The target was ClpS from a Bacteroidota bacterium, an adaptor that delivers protein substrates to the ATP-dependent Clp protease. The binder was a 114-residue nanobody (VHH), numbered sequentially here rather than by an antibody scheme.

Target sequence: MNEESGKKELSRQEKGNDDRGWSLILHNDDHHTFDFVIGSLMEVLDHSAEQAEQCAFIAHTKGKCLVKKGHRDALLHQQGELARKGLVVSMKS

Starting nanobody: QVQLVESGGGLVQAGGSLRLSCAASGSTLSDYDTGWYRQAPGKQRELVAAIFRTGSINYADSVKGRFTLSRDNAKNTVYLQMNSLKPEDTAVYYCNVNFPGGYWGQGTQVTVSS

Folding the sequences together gives this model.
Amino acid sequence: MNEESGKKELSRQEKGNDDRGWSLILHNDDHHTFDFVIGSLMEVLDHSAEQAEQCAFIAHTKGKCLVKKGHRDALLHQQGELARKGLVVSMKS
Amino acid sequence: QVQLVESGGGLVQAGGSLRLSCAASGSTLSDYDTGWYRQAPGKQRELVAAIFRTGSINYADSVKGRFTLSRDNAKNTVYLQMNSLKPEDTAVYYCNVNFPGGYWGQGTQVTVSS
């Protein structure tokens, strides 16, 4: 859908920008060490060490952290990888 | 067996400063992430500052700009410099290695009077 042309149309189809504009959210858990969470974010999401540290810290102190934005299908795959490592992750548009 | 000993707590007036220390034995602190937690009576324990083995430091919003974390590898000790203290900073402060489920010290009481 290369419909972004008209601003009036806004492409309000039911899902908006279904393939883009999605967010992956990491939720706090008290079972994993920060080292494990940081390593998982670096491996699956290609975070730098510093980026993963900040995300893990925010998730722990505030309950959740947005860890990546992107296309729906790519984030669904990454959500699955993180879930298989035991992390609690969700998606939001 | 890793042992952690916090010190430096005490009674201080609002606006004052304290420096907490966490001295370790049985492990080298620079090989681990170290966090400072605090717990006020009747409240859940909360992480307020962390220094990662990379040397990166993160602070909770409630203490940013007032607390400074540092590590002295020669003394195997982590410090928490607490400035501009407020009554809401009153708590027992704990250091923790390999957090959140790792090794804890005994805690040191910080009391900030208004």

The site was mostly helical. It offered hydrophobic side chains (Phe34, Ile38, Phe57), acidic ones (Asp35, Glu50, Glu53), and a stretch comprising His60, Thr61 and Lys62. All structures and binding effects described here were computed, and only experiments could confirm them. Each variant was compared with the template, the best design up to that point, and every mutation was in the binder.

## Variant 1: Asn58→Ala

The Asn58→Ala variant was predicted to gain affinity. In CDR2, the asparagine had rested against the target's Gln54 and Phe57. Alanine kept only the Phe57 contact, and the binder's Phe52 now reached that ring as well. A methyl group may have suited the aromatic surface better than a short amide with no hydrogen bond to the target. This variant became the template.

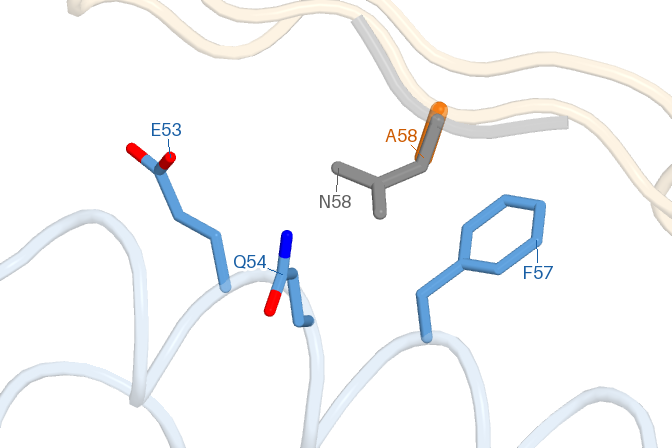
Asn58→Ala beside the target's Glu53, Gln54 and Phe57, with the old side chain in gray, the new one in orange and target residues in blue. Only one of the repeated predictions is pictured each time, with dashes for its possible hydrogen bonds; the text goes by what most predictions agree on, which may be fewer bonds.

## Variant 2: Asp33→Gln

The Asp33→Gln variant bound the target better in the prediction. The CDR1 aspartate had sat close to the target's Asp35, whereas the neutral glutamine lay against the target's Phe34, so relief of charge repulsion was a likely cause. The binder's Tyr37 and Phe99 also settled against the target's His60, and its Arg53 against Asp35, although Phe99 lost a backbone hydrogen bond to the target's Phe34. The mutation was carried forward.

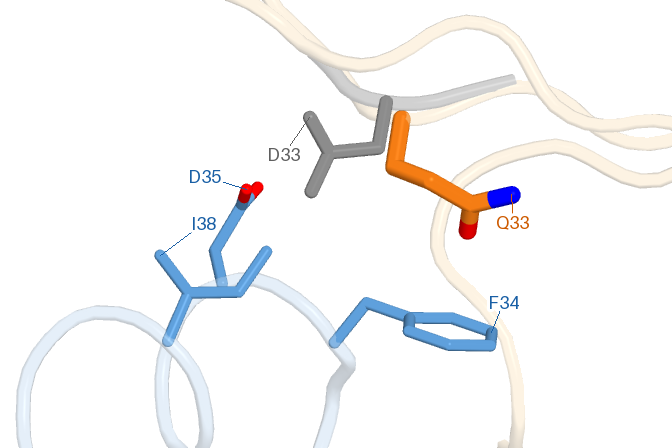
Asp33→Gln with the target's Phe34, Asp35 and Ile38.

## Variant 3: Ser56→Leu

With Ser56→Leu included, the binder was expected to track the template closely. The CDR2 serine had hydrogen-bonded to the target's Glu53, and leucine instead leaned on Glu53 and Gln54. Nearby, the binder's Thr54 gained contact with the target's Glu50 and a backbone hydrogen bond to Glu53, while its Phe99 recovered the backbone bond to Phe34. The gains apparently just offset the lost serine bond, and the template was unchanged.

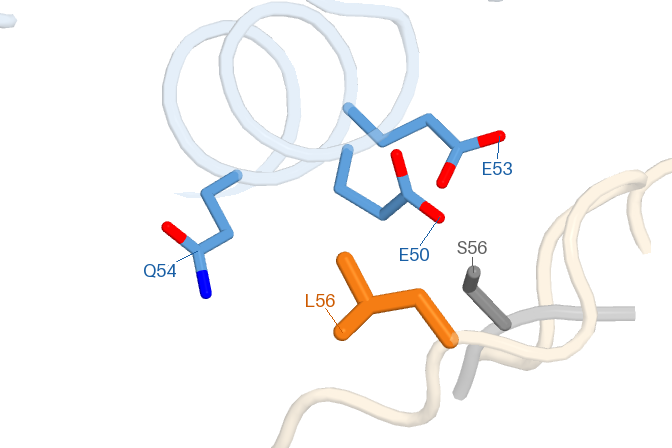
Ser56→Leu with the target's Glu50, Glu53 and Gln54.

## Variant 4: Tyr32→Leu/Arg53→Tyr/Pro100→Tyr

The Tyr32→Leu/Arg53→Tyr/Pro100→Tyr variant suffered a large loss of predicted affinity. In the template, Tyr32 of CDR1 had grazed the target's Asp35, Arg53 of CDR2 had rested on it, and Pro100 of CDR3 had lain along the target's Asp30, His31, His32 and Thr33. The variant could not be placed reliably on the target, so its contacts were unknown, and this comparison could not single out one mutation.

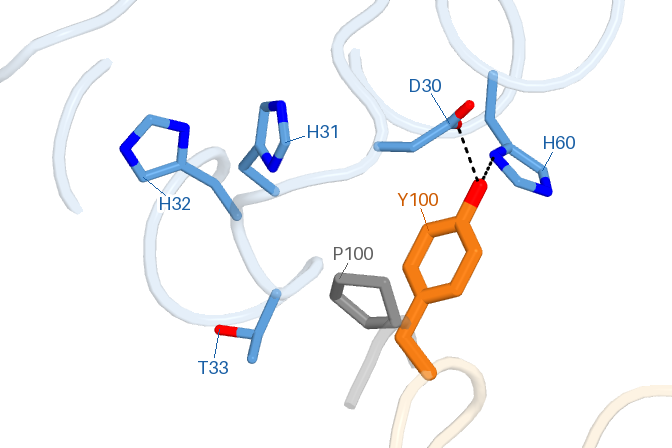
The Pro100→Tyr mutation with the target's Asp30, His31, His32, Thr33 and His60.

## Variant 5: Asn98→Leu

The Asn98→Leu variant was modelled as binding the target far worse. The CDR3 asparagine had only brushed the target's Thr33 and Asp35, and leucine made similarly faint contact with Phe34. The binder shifted, costing its framework Tyr37 the hydrogen bond and packing with the target's His60, and its Leu47 the contact with Phe34. In this version of CDR3, leucine seemed to displace the binder without finding a firm seat.

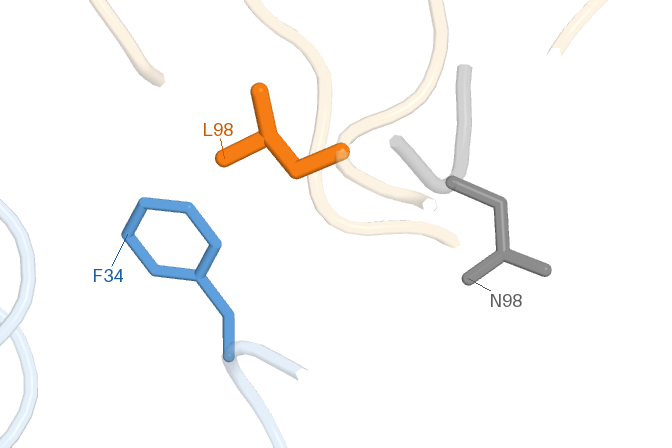
Asn98→Leu near the target's Phe34, with the template overlaid on the variant's pose.

## Variant 6: Thr54→Tyr

Carrying Thr54→Tyr, the binder was predicted to underperform the template. The CDR2 threonine had both touched and hydrogen-bonded to the target's Glu53. Tyrosine kept touching Glu53 and extended to the target's Met42 and Ala49, but its only hydrogen bond to Glu53 came from the backbone. The wider contact apparently did not repay the loss of a small hydroxyl side chain well placed for the carboxylate.

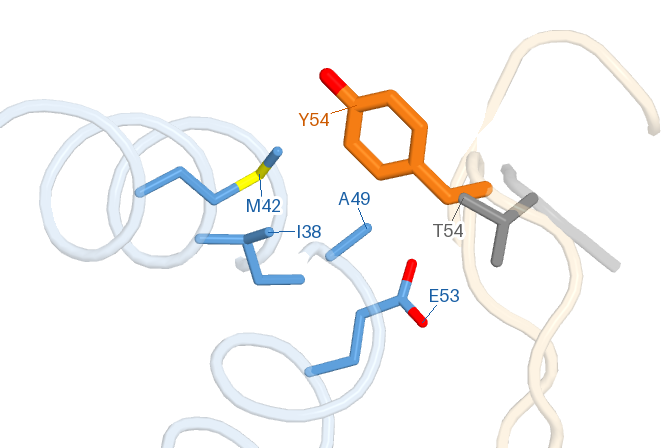
Thr54→Tyr with the target's Ile38, Met42, Ala49 and Glu53.

## Variant 7: Ala50→Trp/Phe99→Leu/Pro100→Asn

The Ala50→Trp/Phe99→Leu/Pro100→Asn variant lost computed affinity. Tryptophan in CDR2 added the target's Phe34 to alanine's contact with Phe57, but CDR3 largely let go. Its Phe99 had covered the target's Asp30, Phe34 and His60, whereas leucine held no stable contact, and asparagine merely grazed the target's Thr33 where proline had followed the loop. The binder's Gln33 traded Phe34 for a hydrogen bond to Asp35, and its Ser56 lost the bond to Glu53. The looser CDR3 was a plausible cause, though no mutation was isolated.

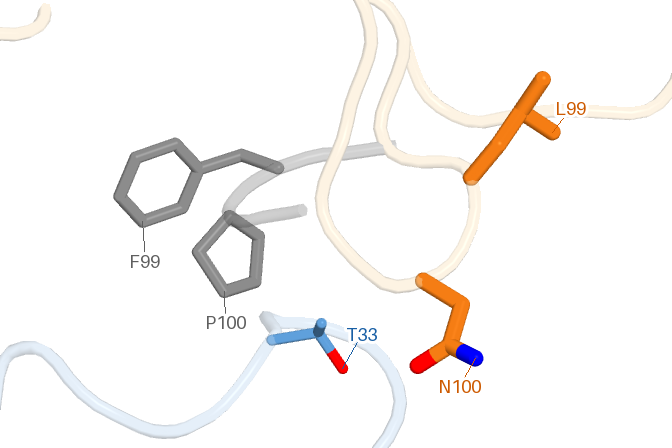
Pro100→Asn/Phe99→Leu near the target's Thr33, with the template overlaid on the variant's pose.

## Variant 8: Pro100→Tyr

The Pro100→Tyr variant bound far worse according to the model, which found no dependable pose for it. Proline's compact ring had fitted along the target from Asp30 to Thr33, and its restricted backbone may have held CDR3 in shape. Tyrosine supplied neither property. This mutation alone was therefore enough to produce a loss like that of variant 4, leaving the effects of that variant's other mutations unknown.

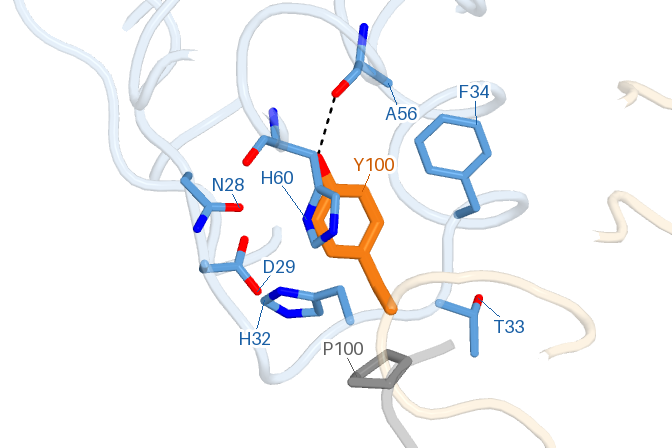
Pro100→Tyr among target residues including His32, Thr33, Phe34 and His60.

## Variant 9: Phe52→Tyr

With Phe52→Tyr, the binder was expected to fall far short of the template. This CDR2 phenylalanine had nestled among the target's Phe34, Ile38, Glu53 and Phe57. Tyrosine added only a hydroxyl, yet the complex could no longer be modelled with confidence. The largely hydrophobic pocket may have had no room for that group, or no partner for it.

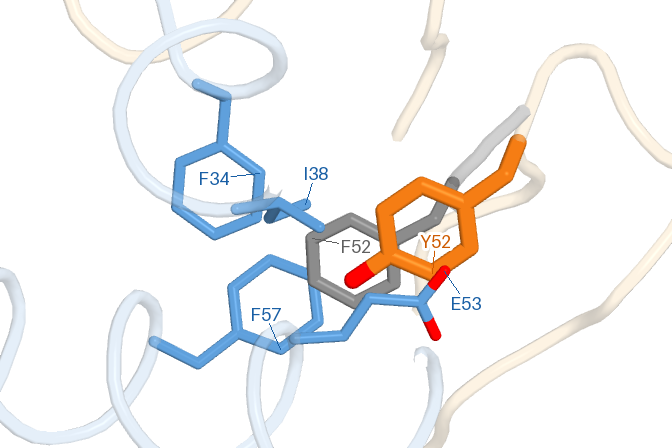
Phe52→Tyr with the target's Phe34, Ile38, Glu53 and Phe57.

## Variant 10: Arg53→Lys

The Arg53→Lys variant gave up some predicted affinity. The CDR2 arginine had lain against the target's Asp35, while lysine formed a salt bridge with it and the binder's Gln33 added a hydrogen bond. However, the binder's Tyr37 and Phe99 lost their packing on the target's His60, and its Pro100 left His31. Those distant losses may have outweighed the new bonds, and keeping the positive charge was not enough.

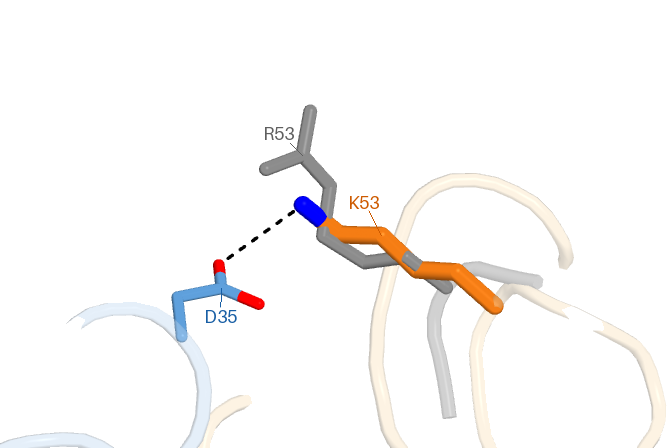
Arg53→Lys with the target's Asp35.

## Variant 11: Tyr32→Phe/Ala58→Ser/Tyr59→Trp

The Tyr32→Phe/Ala58→Ser/Tyr59→Trp variant was computed to bind the target worse. Phenylalanine in CDR1 skimmed the target's Asp35, as tyrosine had. In CDR2, serine kept alanine's contact with the target's Phe57, and tryptophan stayed at the fringe of that ring. The unchanged contacts explained neither the loss nor which mutation caused it.

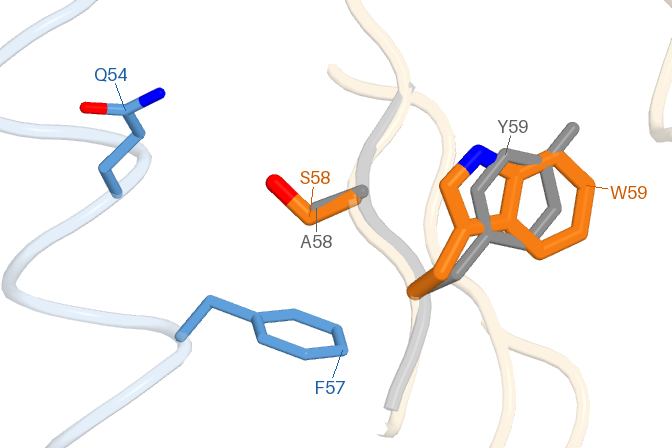
Ala58→Ser/Tyr59→Trp with the target's Gln54 and Phe57.

## Variant 12: Phe52→Ile

Once Phe52→Ile was included, the binder trailed the template by a wide margin in the prediction. Isoleucine retained the target's Phe34, Glu53 and Phe57 but no longer reached Ile38, and the binder moved. Its Arg53 gained a salt bridge and a backbone hydrogen bond to the target's Glu53, and its Ala58 met Thr61, but framework Leu47 came away from Phe34, Phe57 and His60. A branched side chain seemed unable to anchor the pose as the flat ring had.

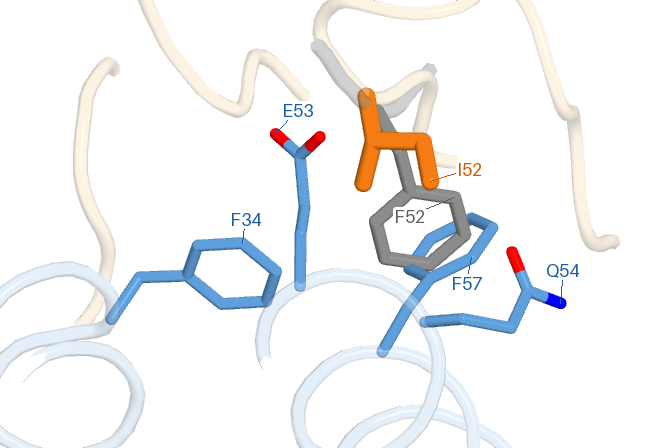
Phe52→Ile with the target's Phe34, Glu53, Gln54 and Phe57, the template overlaid on the variant's pose.

## Variant 13: Ala58→Gln

The Ala58→Gln variant kept about the same predicted affinity. Glutamine preserved the contact with the target's Phe57 and added Gln54, the same partners the original asparagine had touched. Small size was therefore not essential here, and perhaps the longer chain placed its amide more comfortably than asparagine could. The template retained alanine.

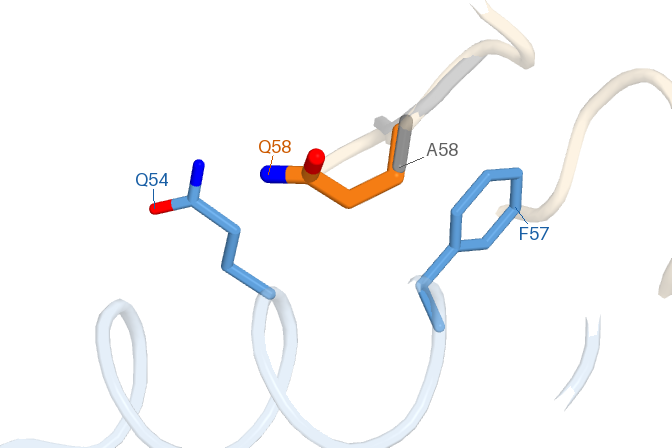
Ala58→Gln with the target's Gln54 and Phe57.

## Variant 14: Phe52→Leu

The Phe52→Leu variant was predicted to bind the target far worse, and it yielded no trustworthy pose. Leucine preserved the hydrophobic character but not the aromatic ring. Taken with the tyrosine and isoleucine results, this suggested that the pocket formed by the target's Phe34, Ile38, Glu53 and Phe57 selected for both shape and a nonpolar side chain.

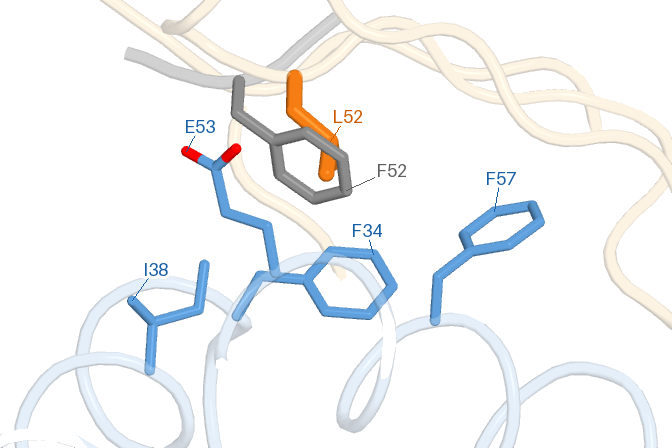
Phe52→Leu with the target's Phe34, Ile38, Glu53 and Phe57.

## Variant 15: Ala50→Phe

With Ala50→Phe present, the binder was expected to underperform the template. Like tryptophan earlier, phenylalanine touched the target's Phe34 as well as Phe57. The binder's Gln33 gained hydrogen bonds to the backbone of the target's Phe34 and Asp35, but its Leu47 and Phe99 both lost Phe34. The added ring appeared to crowd its neighbours off a surface they already covered.

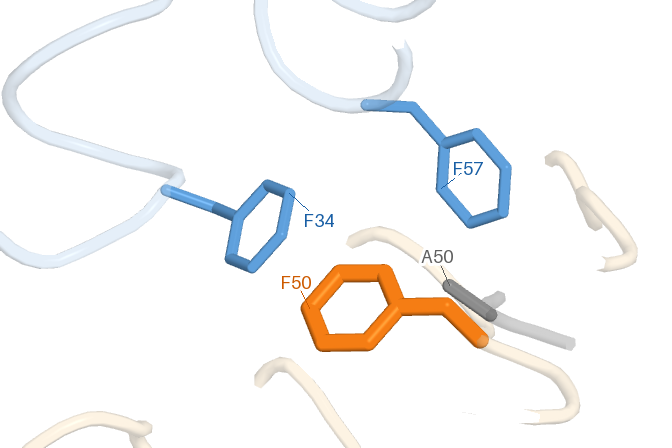
Ala50→Phe with the target's Phe34 and Phe57.

## Variant 16: Tyr59→Pro

The Tyr59→Pro variant lost much of its modelled affinity. Both residues made only glancing contact with the target's Phe57, and the one change elsewhere was that the binder's Tyr37 stopped packing against the target's His60. The contacts did little to explain so large a loss. Proline, which lacks a backbone NH, may have disturbed the strand at the end of CDR2.

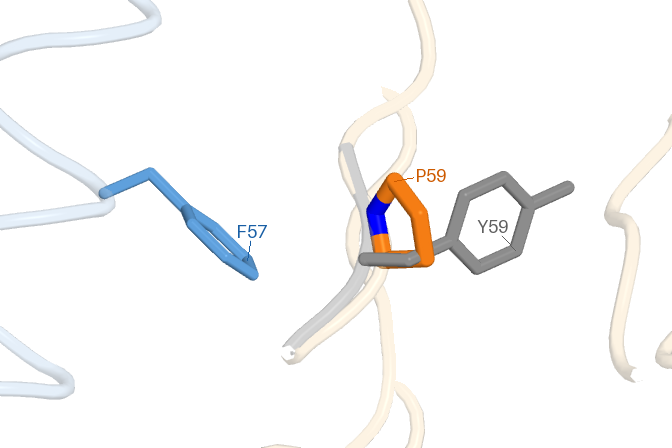
Tyr59→Pro with the target's Phe57.

## Variant 17: Ser56→Leu/Asn98→Leu/Phe99→Asp

The Ser56→Leu/Asn98→Leu/Phe99→Asp variant bound the target better in the model and became the template. Leu56 exchanged serine's hydrogen bond for packing along the target's Glu50, Glu53 and Gln54, and Leu98 sat firmly on the target's Phe34, unlike the loosely placed asparagine. Asp99 gave up phenylalanine's contacts with the target's Asp30 and His60. It lay against Thr33, Phe34 and Asp35 instead, hydrogen-bonding to the backbone of the latter two despite the like charge of Asp35.

The binder's Gln33 swapped Phe34 for a hydrogen bond to the target's Asp35, its Thr54 reached Ala49 and Glu50, and its Tyr37 lost His60. Alone, Ser56→Leu had been neutral and Asn98→Leu strongly unfavorable. Aspartate may have capped the start of the target helix and made room for Leu98, but it was never tested alone, so the gain belonged to the combination.

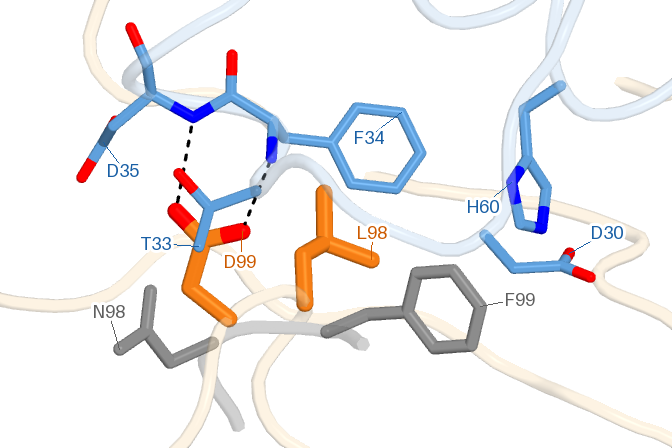
Phe99→Asp/Asn98→Leu with the target's Asp30, Thr33, Phe34, Asp35 and His60.

## Variant 18: Leu98→Gly

Bearing Leu98→Gly, the binder was predicted to fall well below the template. Glycine lost leucine's hold on the target's Phe34 and only skimmed Thr33. The binder's Asp99 lost its packing on Phe34 and its hydrogen bond to the Asp35 backbone, while its Gln33 moved from Asp35 back to Phe34. In this rebuilt CDR3, leucine appeared both to cover Phe34 and to position its neighbour, which a flexible glycine could not do.

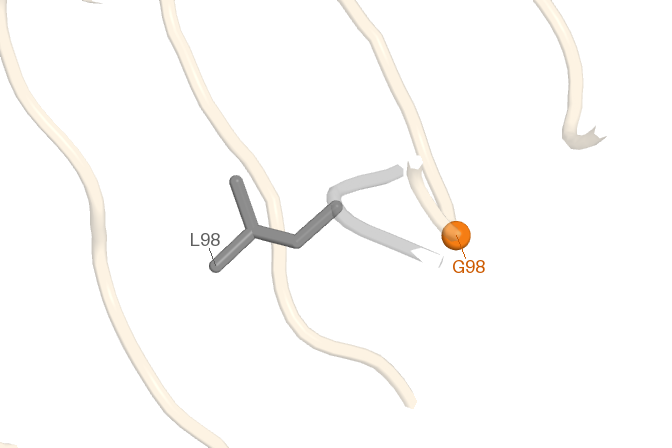
Close-up of Leu98→Gly, with the template overlaid on the variant's pose and no target residues drawn.

## What the predictions favored

The best design was variant 17, which differed from the start by Asp33→Gln/Ser56→Leu/Asn58→Ala/Asn98→Leu/Phe99→Asp. It was predicted to bind far better than the starting nanobody, with a confidently modelled interface.

Final nanobody: QVQLVESGGGLVQAGGSLRLSCAASGSTLSDYQTGWYRQAPGKQRELVAAIFRTGLIAYADSVKGRFTLSRDNAKNTVYLQMNSLKPEDTAVYYCNVLDPGGYWGQGTQVTVSS

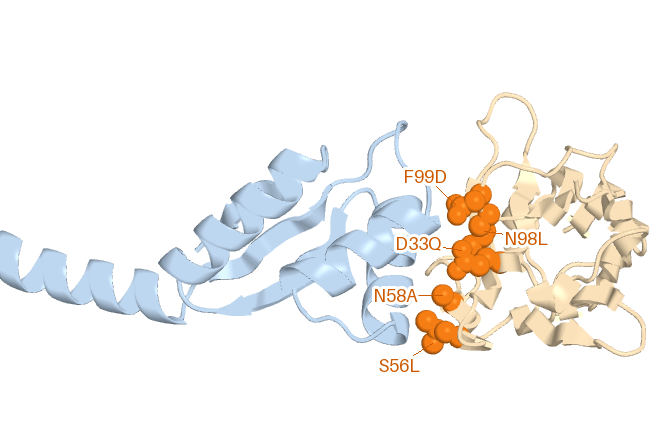
The final complex, with the target in pale blue, the binder in pale orange and side chains that differ from the start as orange spheres.

The predictions favored close-fitting hydrophobic cover of the target's Phe34, Ile38 and Phe57. Binder position 52 needed phenylalanine, supported by framework Leu47 and a small Ala50. Position 58 accepted alanine or glutamine against Phe57.

Around this core, the target's Asp35 favored neutral glutamine at binder position 33 and arginine over lysine at 53. The target's Glu53 favored threonine over tyrosine at binder position 54, while position 56 took either serine or leucine. The binder's Asp61 formed a salt bridge with the target's Lys62, but was never varied.

In CDR3, the predictions favored keeping Leu98 and Asp99 together, ahead of Pro100, with leucine on the target's Phe34 and aspartate bonded to the helix backbone. They argued against introducing Leu98 alone or reducing it to glycine, against an acid at binder position 33, and against bulky rings at 50, 54 or 100. Proline at 59 and every tested replacement of Phe52 were also strongly disfavored.